The target is a ParB/Sulfiredoxin domain-containing protein from an Anaerolineaceae bacterium.

Target sequence: MQPQLVLTIMDNFATEAFNQAVRKGTWRAIVSWFTRQCNCLLPLDRDKLRRIMRGQRYLGLQTVPLDQIVGSEGRHQEFDRAFFPRQTHTMERWLSLAKAHYQSVTLPPINLIKVDNNYFVTDGNHRISVARALEQQFIEAEVVEVLTAVPFPSPC

Starting nanobody, numbered sequentially rather than by an antibody scheme: QVQLVETGGGLVQPGGSLRLSCAASGFTFSDAEMGWARQVPGKGLEWVSYIYSDGETNYQDSVKGRFTISRDNAKSTVYLQMNSLKPEDTAVYYCATPKPGSIVFFFGSSWGQGTQVTVSS

Co-folded model of the target and the binder:
């Protein structure tokens, strides 16, 4: 297969995956509006967490179920609860990661903070979004467990 | 280049005290947050204490009331005063400075070489 044709085919697959993720996100927004269900990622308030924490443990590399990642530090408004994109301005980064998948490039692990039974991403939001769009069930992550003095609130 | 050098480790009896020092260079120390973590045999790496650039502190529950973190900006040095030491405090203690804006100590931090603390009869 010609190298230029292979690149064009991968571009088409990545673009279609992104468009499908946006369509899934649009459908989720419509359904959540009518059912009054939360469709938001939980924010991780950095200053509050650091002041109530009573311990941190480095758990190392873990295989984490994608559906247990409930929030994000700093990007909770760019994606919906299923990590489908809400905005098109992140398309280039999203496409780059999707192309890496189709080229069988091993992506580095993402960074997650575990608080109680919930995971929050600090690095790797687009990698999660692509993985969810490709219907993967698990993702490789470096995980730090944070113990808190009080239960961490989950506003939505 | 960031450099962190820990000193002050050693062997101490239960109930004893040690003071760890961490000399820092290669960054603006007065703006930095600093902390201590420890590698406990069989338990892995855990955070011990944190000191913010404004001097506010936080501690892991198991050391609260026994350990005190402090900083001397003029000497670019952070300290950990460890009192009422227990055998479970035996670990390699690391000084670190987290990446600016980081929520947790372990992602993107610069680390020292570590100093061994052994609490044994």
């Amino acid at each position: 297969m010609q190298p230029q044709l292979v690149l064009t085919i991968m571009d088409n697959f990545a673009t279609e995956a992104f468009n499908q993720a946006v369509r899934k996100g649009t459908w989720r927004a419509i359904v959540s509006w009518f059912t009054r269900q939360c469709n938001c990622l939980l924010p991780l308030d950095r200053d509050k967490l650091r002041r109530i924490m009573r311990g941190q443990r480095y758990l190392g590399l873990q295989t984490v179920p994608l559906d247990q990642i409930v929030g994000s530090e700093g990007r909770h408004q760019e994606f919906d609860r299923a990590f489908f994109p809400r905005q098109t301005h992140t398309m280039e980064r999203w496409l780059s990661l999707a192309k890496a998948h189709y080229q069988s490039v091993t992506l580095p692990p993402i960074n997650l903070i575990k608080v109680d039974n919930n995971y929050f991403v600090t690095d790797g939001n687009h990698r999660i979004s692509v993985a969810r769009a490709l219907e993967q069930q698990f993702i490789e992550a470096e995980v730090v467990e944070v113990l808190t003095a009080v239960p961490f609130p989950s506003p939505c | 280049q960031v450099q962190l050098v820990e000193t002050g480790g050693g062997l101490v009896q239960p109930g004893g005290s040690l003071r760890l020092s961490c000399a820092a260079s290669g960054f603006t120390f007065s703006d930095a947050e600093m902390g201590w973590a420890r590698q406990v045999p069989g338990k892995g790496l855990e955070w011990v204490s944190y000191i913010y650039s404004d001097g506010e502190t936080n501690y892991q529950d198991s050391v609260k009331g026994r350990f005190t973190i402090s900083r001397d900006n003029a000497k670019s040095t952070v300290y950990l005063q460890m009192n009422s030491l227990k055998p479970e405090d035996t670990a390699v203690y690391y000084c670190a400075t987290p990446k600016p804006g980081s929520i947790v100590f372990f992602f993107g931090s610069s680390w020292g070489q570590g100093t061994q603390v052994t609490v044994s009869s």

All structures and binding effects described here are computed predictions, and none has been measured.

The first mutant combines Y52H in the binder's CDR2 with F107M in CDR3, and it underperforms the starting design in silico. Y52 lies against the target's R50, while F107 covers target strand residues N111, L112, E142 and V144. With a smaller, more polar ring at one site and a flexible chain at the other, the nanobody cannot be placed reliably. Either edit could be responsible, and neither is kept.

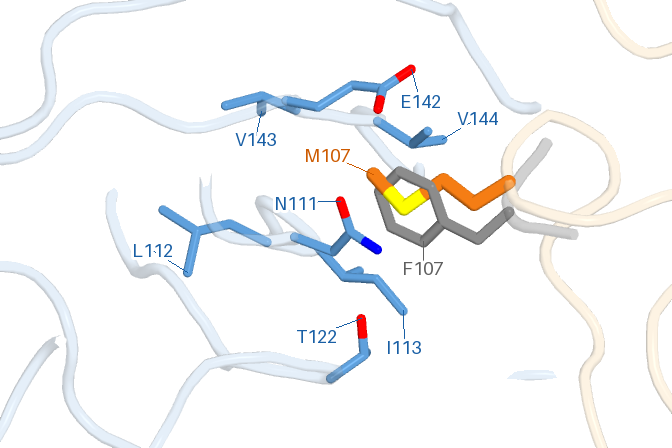
F107M is shown near target N111, L112, E142 and V144, with the old side chain gray, the new one orange and target residues blue. The close-ups each come from a single predicted structure, whose polar contacts are dashed; some don't hold up in repeat predictions, and the text doesn't count them.

Y59R, alone in CDR2, is predicted to be advantageous. Tyrosine and arginine both merely graze the target's R54, so the contacts do not explain the gain. This mutant becomes the parent sequence, the best design so far and the basis for further edits.

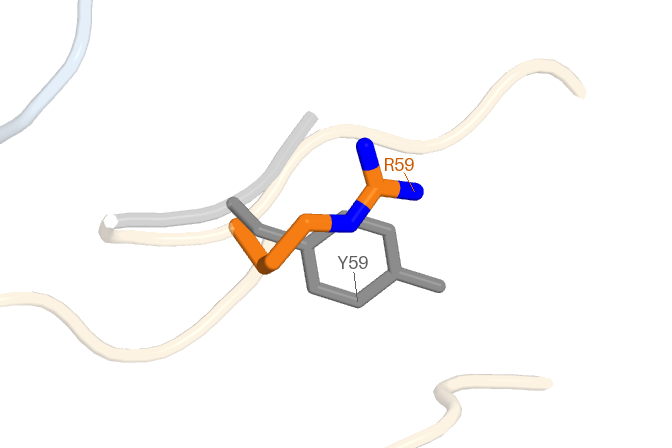
Y59R is shown with no target residue close enough to be drawn.

R59Q together with I103D is predicted to be severely damaging, and the parent sequence stays. Binder R59 is peripheral, but I103 in CDR3 nestles among the target's L44, L49, I113 and R46. The mutant has no dependable binding mode. A likely reason is the cost of stripping water from a carboxylate among largely nonpolar neighbors, although the loss of R59 may contribute.

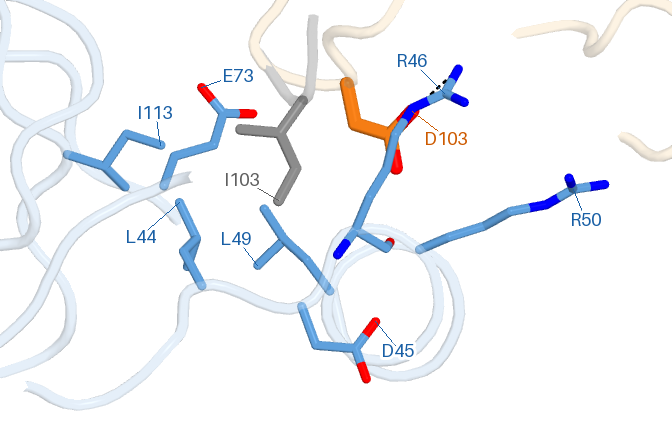
I103D is shown among target L44, R46, L49 and I113.

With I103L and F107I, the binder underperforms in silico. Leucine retains the target neighbors of I103, whereas isoleucine at 107 no longer reaches target L112 or V143. The salt bridge to target R50 also passes from binder E33 to D54 and E56. The reduced coverage at 107 is the more plausible cause, and the pair is dropped.

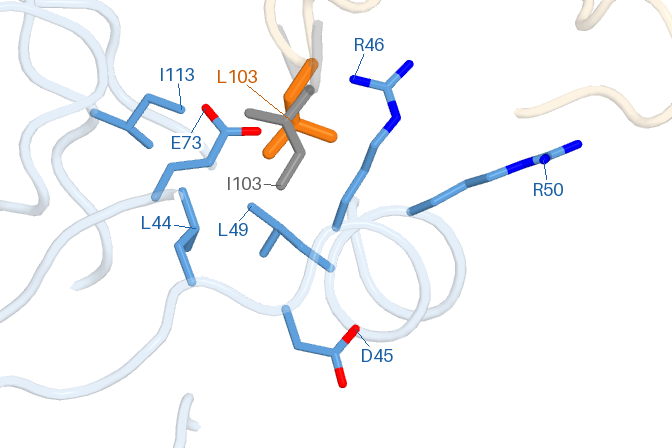
I103L is shown with target L44, R46, L49 and I113.

The combination of E33N in CDR1 and S102Q in CDR3 is predicted to be damaging. In the parent sequence, E33 forms salt bridges with the target's helical R46 and R50, and the backbone of S102 hydrogen-bonds to R50. Neutral N33 makes no lasting contact, and Q102 only brushes target E73. Binder D54 and E56 take up R50, but apparently do not make up for these losses.

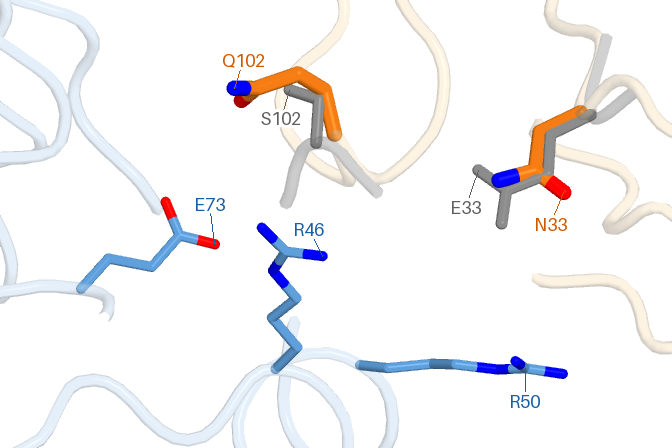
S102Q and E33N are shown with target R46, R50 and E73.

A mutant carrying S102N and V104R underperforms by a wide margin in silico. Binder V104 sits against target Q56, I113 and V144, a mostly nonpolar surface suited to a compact hydrocarbon side chain. A long, charged arginine probably fits poorly there, and the S102 hydrogen bond may also be disturbed. No reliable complex emerges to separate these possibilities.

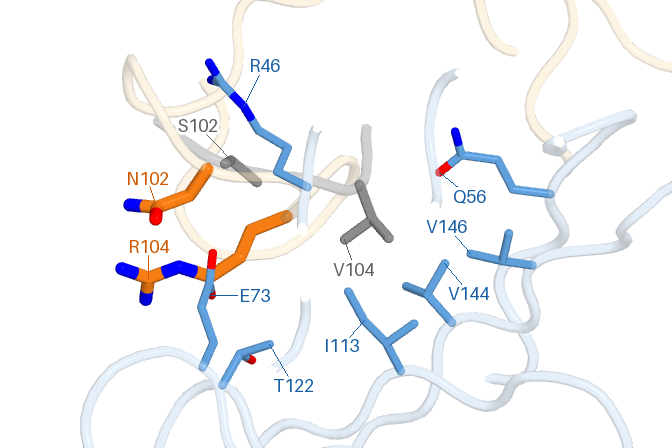
V104R and S102N are shown with target R46, Q56, E73, I113 and V144.

Pairing S102W with F107D is predicted to be highly damaging. Tryptophan adds bulk where the binder's backbone approaches target R50. Aspartate removes the ring covering target L112 and V144 and would bring a negative charge near target E142. Both are plausible liabilities, but the mutant's placement is too uncertain to confirm either.

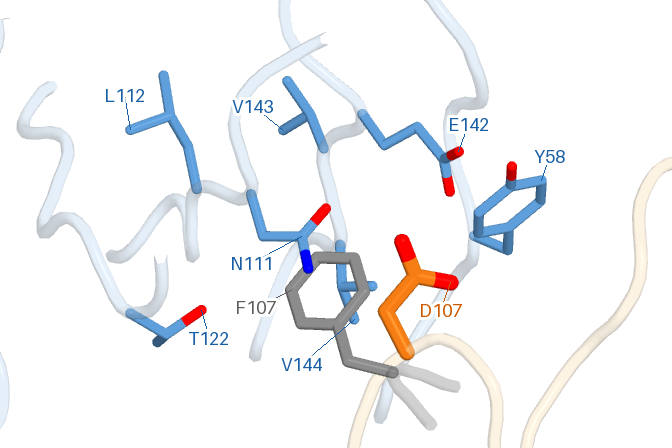
F107D, laid onto the earlier design's pose, is shown with target N111, L112, E142 and V144.

Y52F and R59G, both in CDR2, yield a mutant that underperforms in silico. Phenylalanine still rests on target R50, and position 59 remains at the fringe. Elsewhere, binder D54 and E56 gain salt bridges to R50, but I103 loses target L44, D61 stops packing against target R54, and K64 approaches that similarly charged arginine. Glycine may loosen the neighboring backbone, although its effect is not isolated.

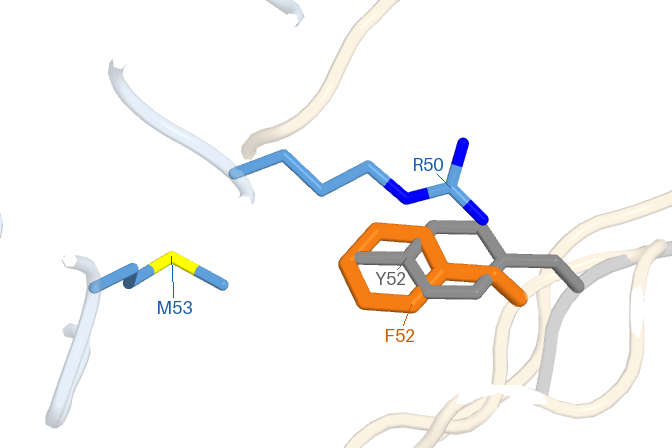
Y52F is shown beside target R50 and M53.

Introducing N58W and S102W is predicted to be strongly damaging. Binder N58 hydrogen-bonds to the target backbone at R50 and M53, and S102 also lies at R50. Replacing these small polar residues with large rings leaves no convincing bound arrangement, perhaps because they crowd a close approach to the target helix. The parent sequence still carries only Y59R.

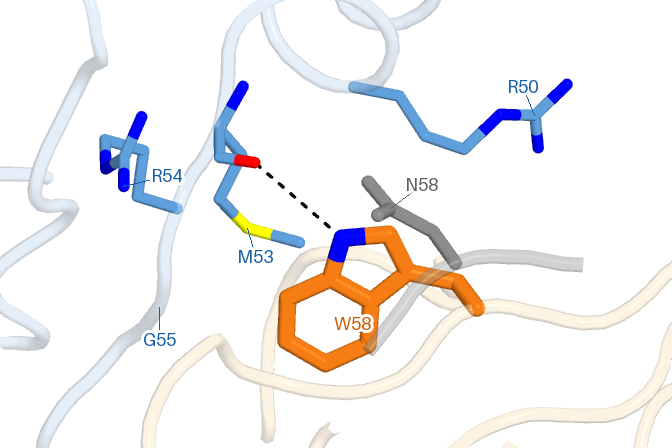
N58W is shown near target R50, M53, R54 and G55.

The CDR3 edits V104D and F106S make the binder underperform badly in silico. V104 and F106 both lie on the target's Q56 and V144, with V104 extending to I113 and F106 to R57 and Y58. The mutant cannot be positioned with any certainty. Short polar side chains presumably fail to replace the nonpolar cover that these residues give the target's strands.

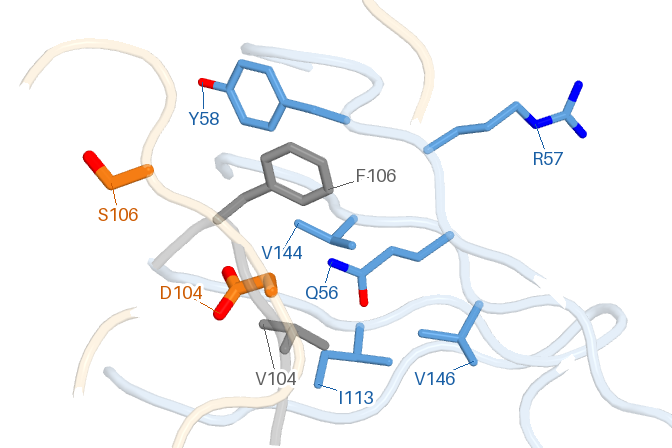
V104D and F106S are shown with target Q56, Y58, I113 and V144.

Y52F returns alongside F105I, and the mutant outperforms the parent sequence in silico. F52 lies against target R51 as well as R50, binder D54 and E56 form salt bridges with R51, and framework W47 gains target M53. Position 105 keeps its hydrogen bond to target Q56, which uses the binder's backbone and so needs no aromatic ring. The credit cannot be divided between the edits, and both are carried forward.

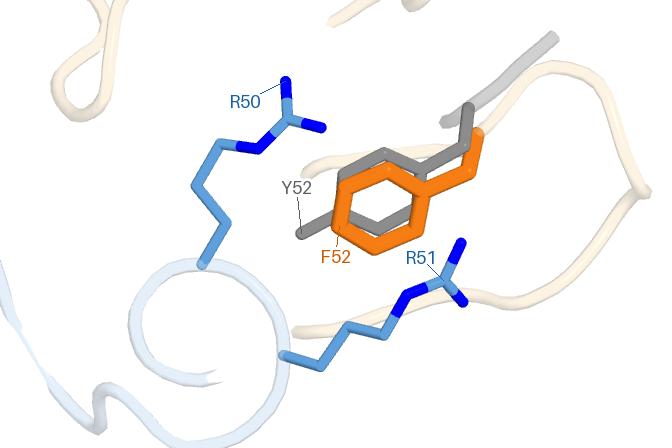
Y52F is shown with target R50 and R51.

Adding G101R and I103L to CDR3 is predicted to be advantageous. G101 only skims target R46, whereas R101 hydrogen-bonds to it through the binder's backbone. L103 keeps target L44, R46 and I113 but gives up L49 and E73. Binder E33 switches from target R50 to R46, while D54 and E56 engage R50. This rearrangement may outweigh the backbone hydrogen bonds lost from framework L45 and W47 to target Y58 and Q56. Both edits enter the parent sequence.

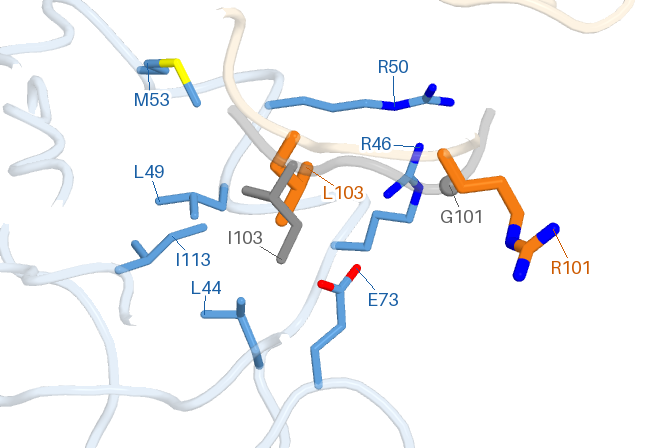
I103L and G101R are shown with target L44, R46, L49 and I113.

D54N with N58D, which moves a negative charge within CDR2, is predicted to be very damaging. N54 loses the salt bridge to target R50, and D58 loses the hydrogen bond to that residue's backbone. Unlike asparagine, a charged aspartate has no side-chain hydrogen to offer a backbone carbonyl. Binder E33 regains R50 and the framework hydrogen bonds return, but K99 loses its salt bridge to target D123. The placement of the charge seems to matter, since the net charge is unchanged.

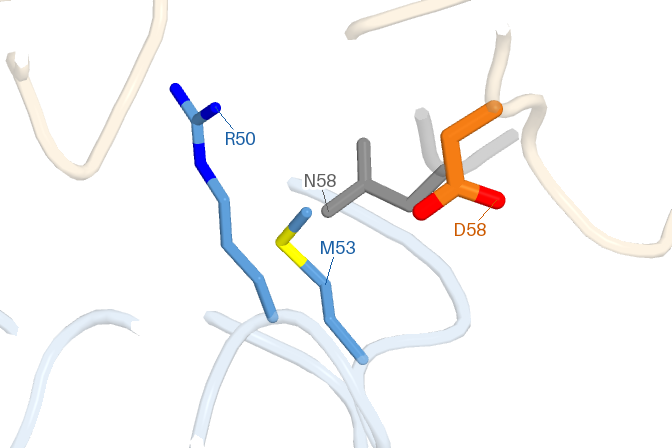
N58D is shown next to target R50 and M53.

The reversion I105F, combined with F107I, underperforms markedly in silico. The backbone at binder position 105 still bonds to target Q56, but I107 leaves target L112 and I113 uncovered, and the bridge from binder K99 to target D123 disappears. Both mutants containing F107I thus lose contact with L112 and fare worse, which suggests that isoleucine lacks the necessary reach. Undoing F105I may add to the cost.

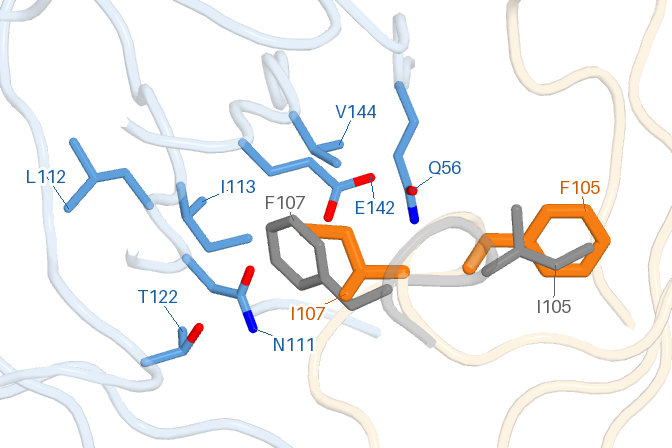
F107I and I105F are shown with target Q56, N111, L112, I113 and V144.

On its own, F107G is predicted to be severely damaging. The phenylalanine spans target N111, L112, I113, E142 and V144, and glycine holds none of them steadily. The binder also loses K99's bridge to target D123 and D61's backbone hydrogen bond to target R54. As a single edit, this ties the loss to position 107, whose ring probably both covers the strands and steadies CDR3.

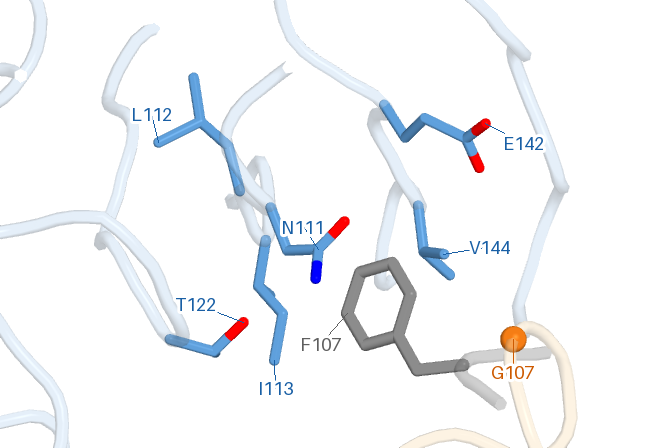
F107G is shown with target N111, L112, I113, E142 and V144.

A mutant with F52Y and L103T underperforms in silico. Y52 still lies on target R50, while T103 gains target L49 and a hydrogen bond to E73 but loses L44. Among other shifts, binder E33 replaces D54 in the salt bridge to R50, and K99 parts from target D123. The new polar contact may be a poor exchange for leucine's nonpolar bulk, though the restored tyrosine could share the blame.

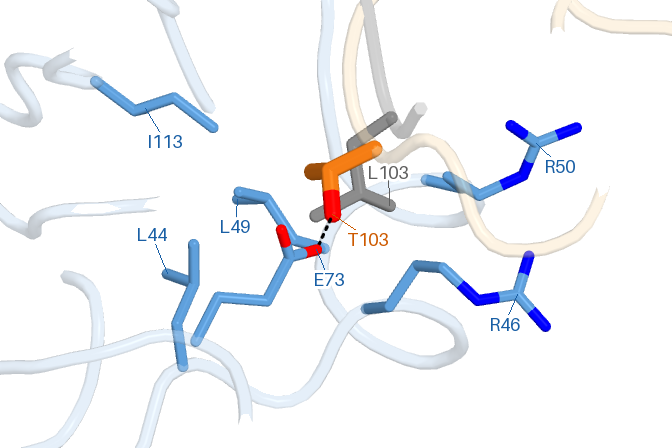
L103T is shown among target L44, R46, L49, E73 and I113.

R59E combined with F107Y is predicted to be highly damaging. The first edit reverses a charge that only skirts target M53 and R54, and the second adds a hydroxyl to the ring lying across the target's strands. No trustworthy complex results. The hydroxyl may be hard to accommodate, but every mutant that replaces R59 also underperforms, so the cause is unresolved.

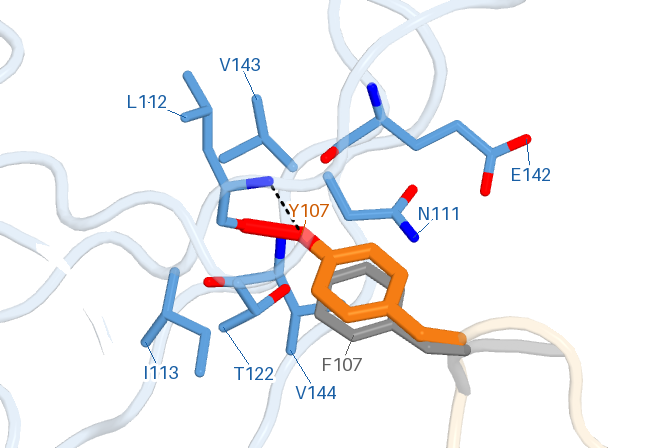
F107Y is shown with target N111, L112, I113, E142 and V144.

The best design carries Y52F, Y59R, G101R, I103L and F105I. It far outperforms the starting nanobody in silico, and its interface is modelled with confidence.

Final sequence: QVQLVETGGGLVQPGGSLRLSCAASGFTFSDAEMGWARQVPGKGLEWVSYIFSDGETNRQDSVKGRFTISRDNAKSTVYLQMNSLKPEDTAVYYCATPKPRSLVIFFGSSWGQGTQVTVSS

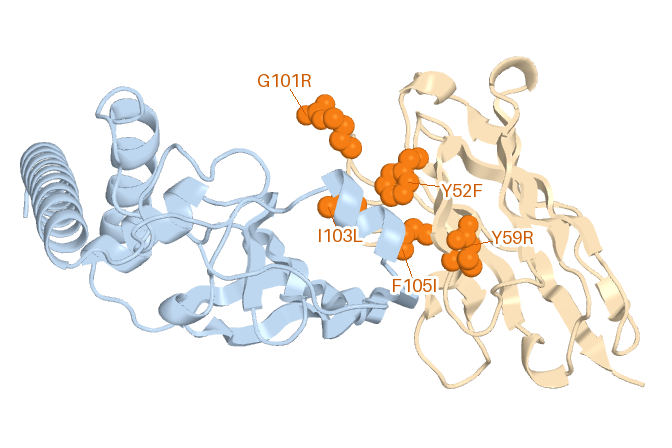
The whole final complex is shown with the target pale blue, the binder pale orange and the side chains that differ from the start as orange spheres.

Against this target, the predictions favor a nonpolar CDR3 stretch laid across the strands and the adjoining helix. Phenylalanine at binder position 107 has the clearest support, covering target N111 to I113, E142 and V144. V104 and F106 cover the area around target Q56 and V144, while leucine or isoleucine at 103 meets target L44, R46 and I113. R101 and I105 make their hydrogen bonds through the binder's backbone.

Around the target's arginines, the predictions favor well-placed acids: binder E33 at R46, D54 and E56 at R50, and D61 at R54. Binder F52 lies on target R50, N58 bonds to its backbone, framework W47 rests on target M53, G55 and Q56, and K99 pairs with target D123. Arginine is favored at binder position 59 despite its minimal contact.

The predictions disfavor shrinking F107, putting charged or polar side chains at binder positions 103, 104, 106 and 107, neutralizing E33 or D54, and replacing the small polar N58 or S102. Apart from the removal of the F107 ring, these cautions rest on paired edits and are less certain for any single position.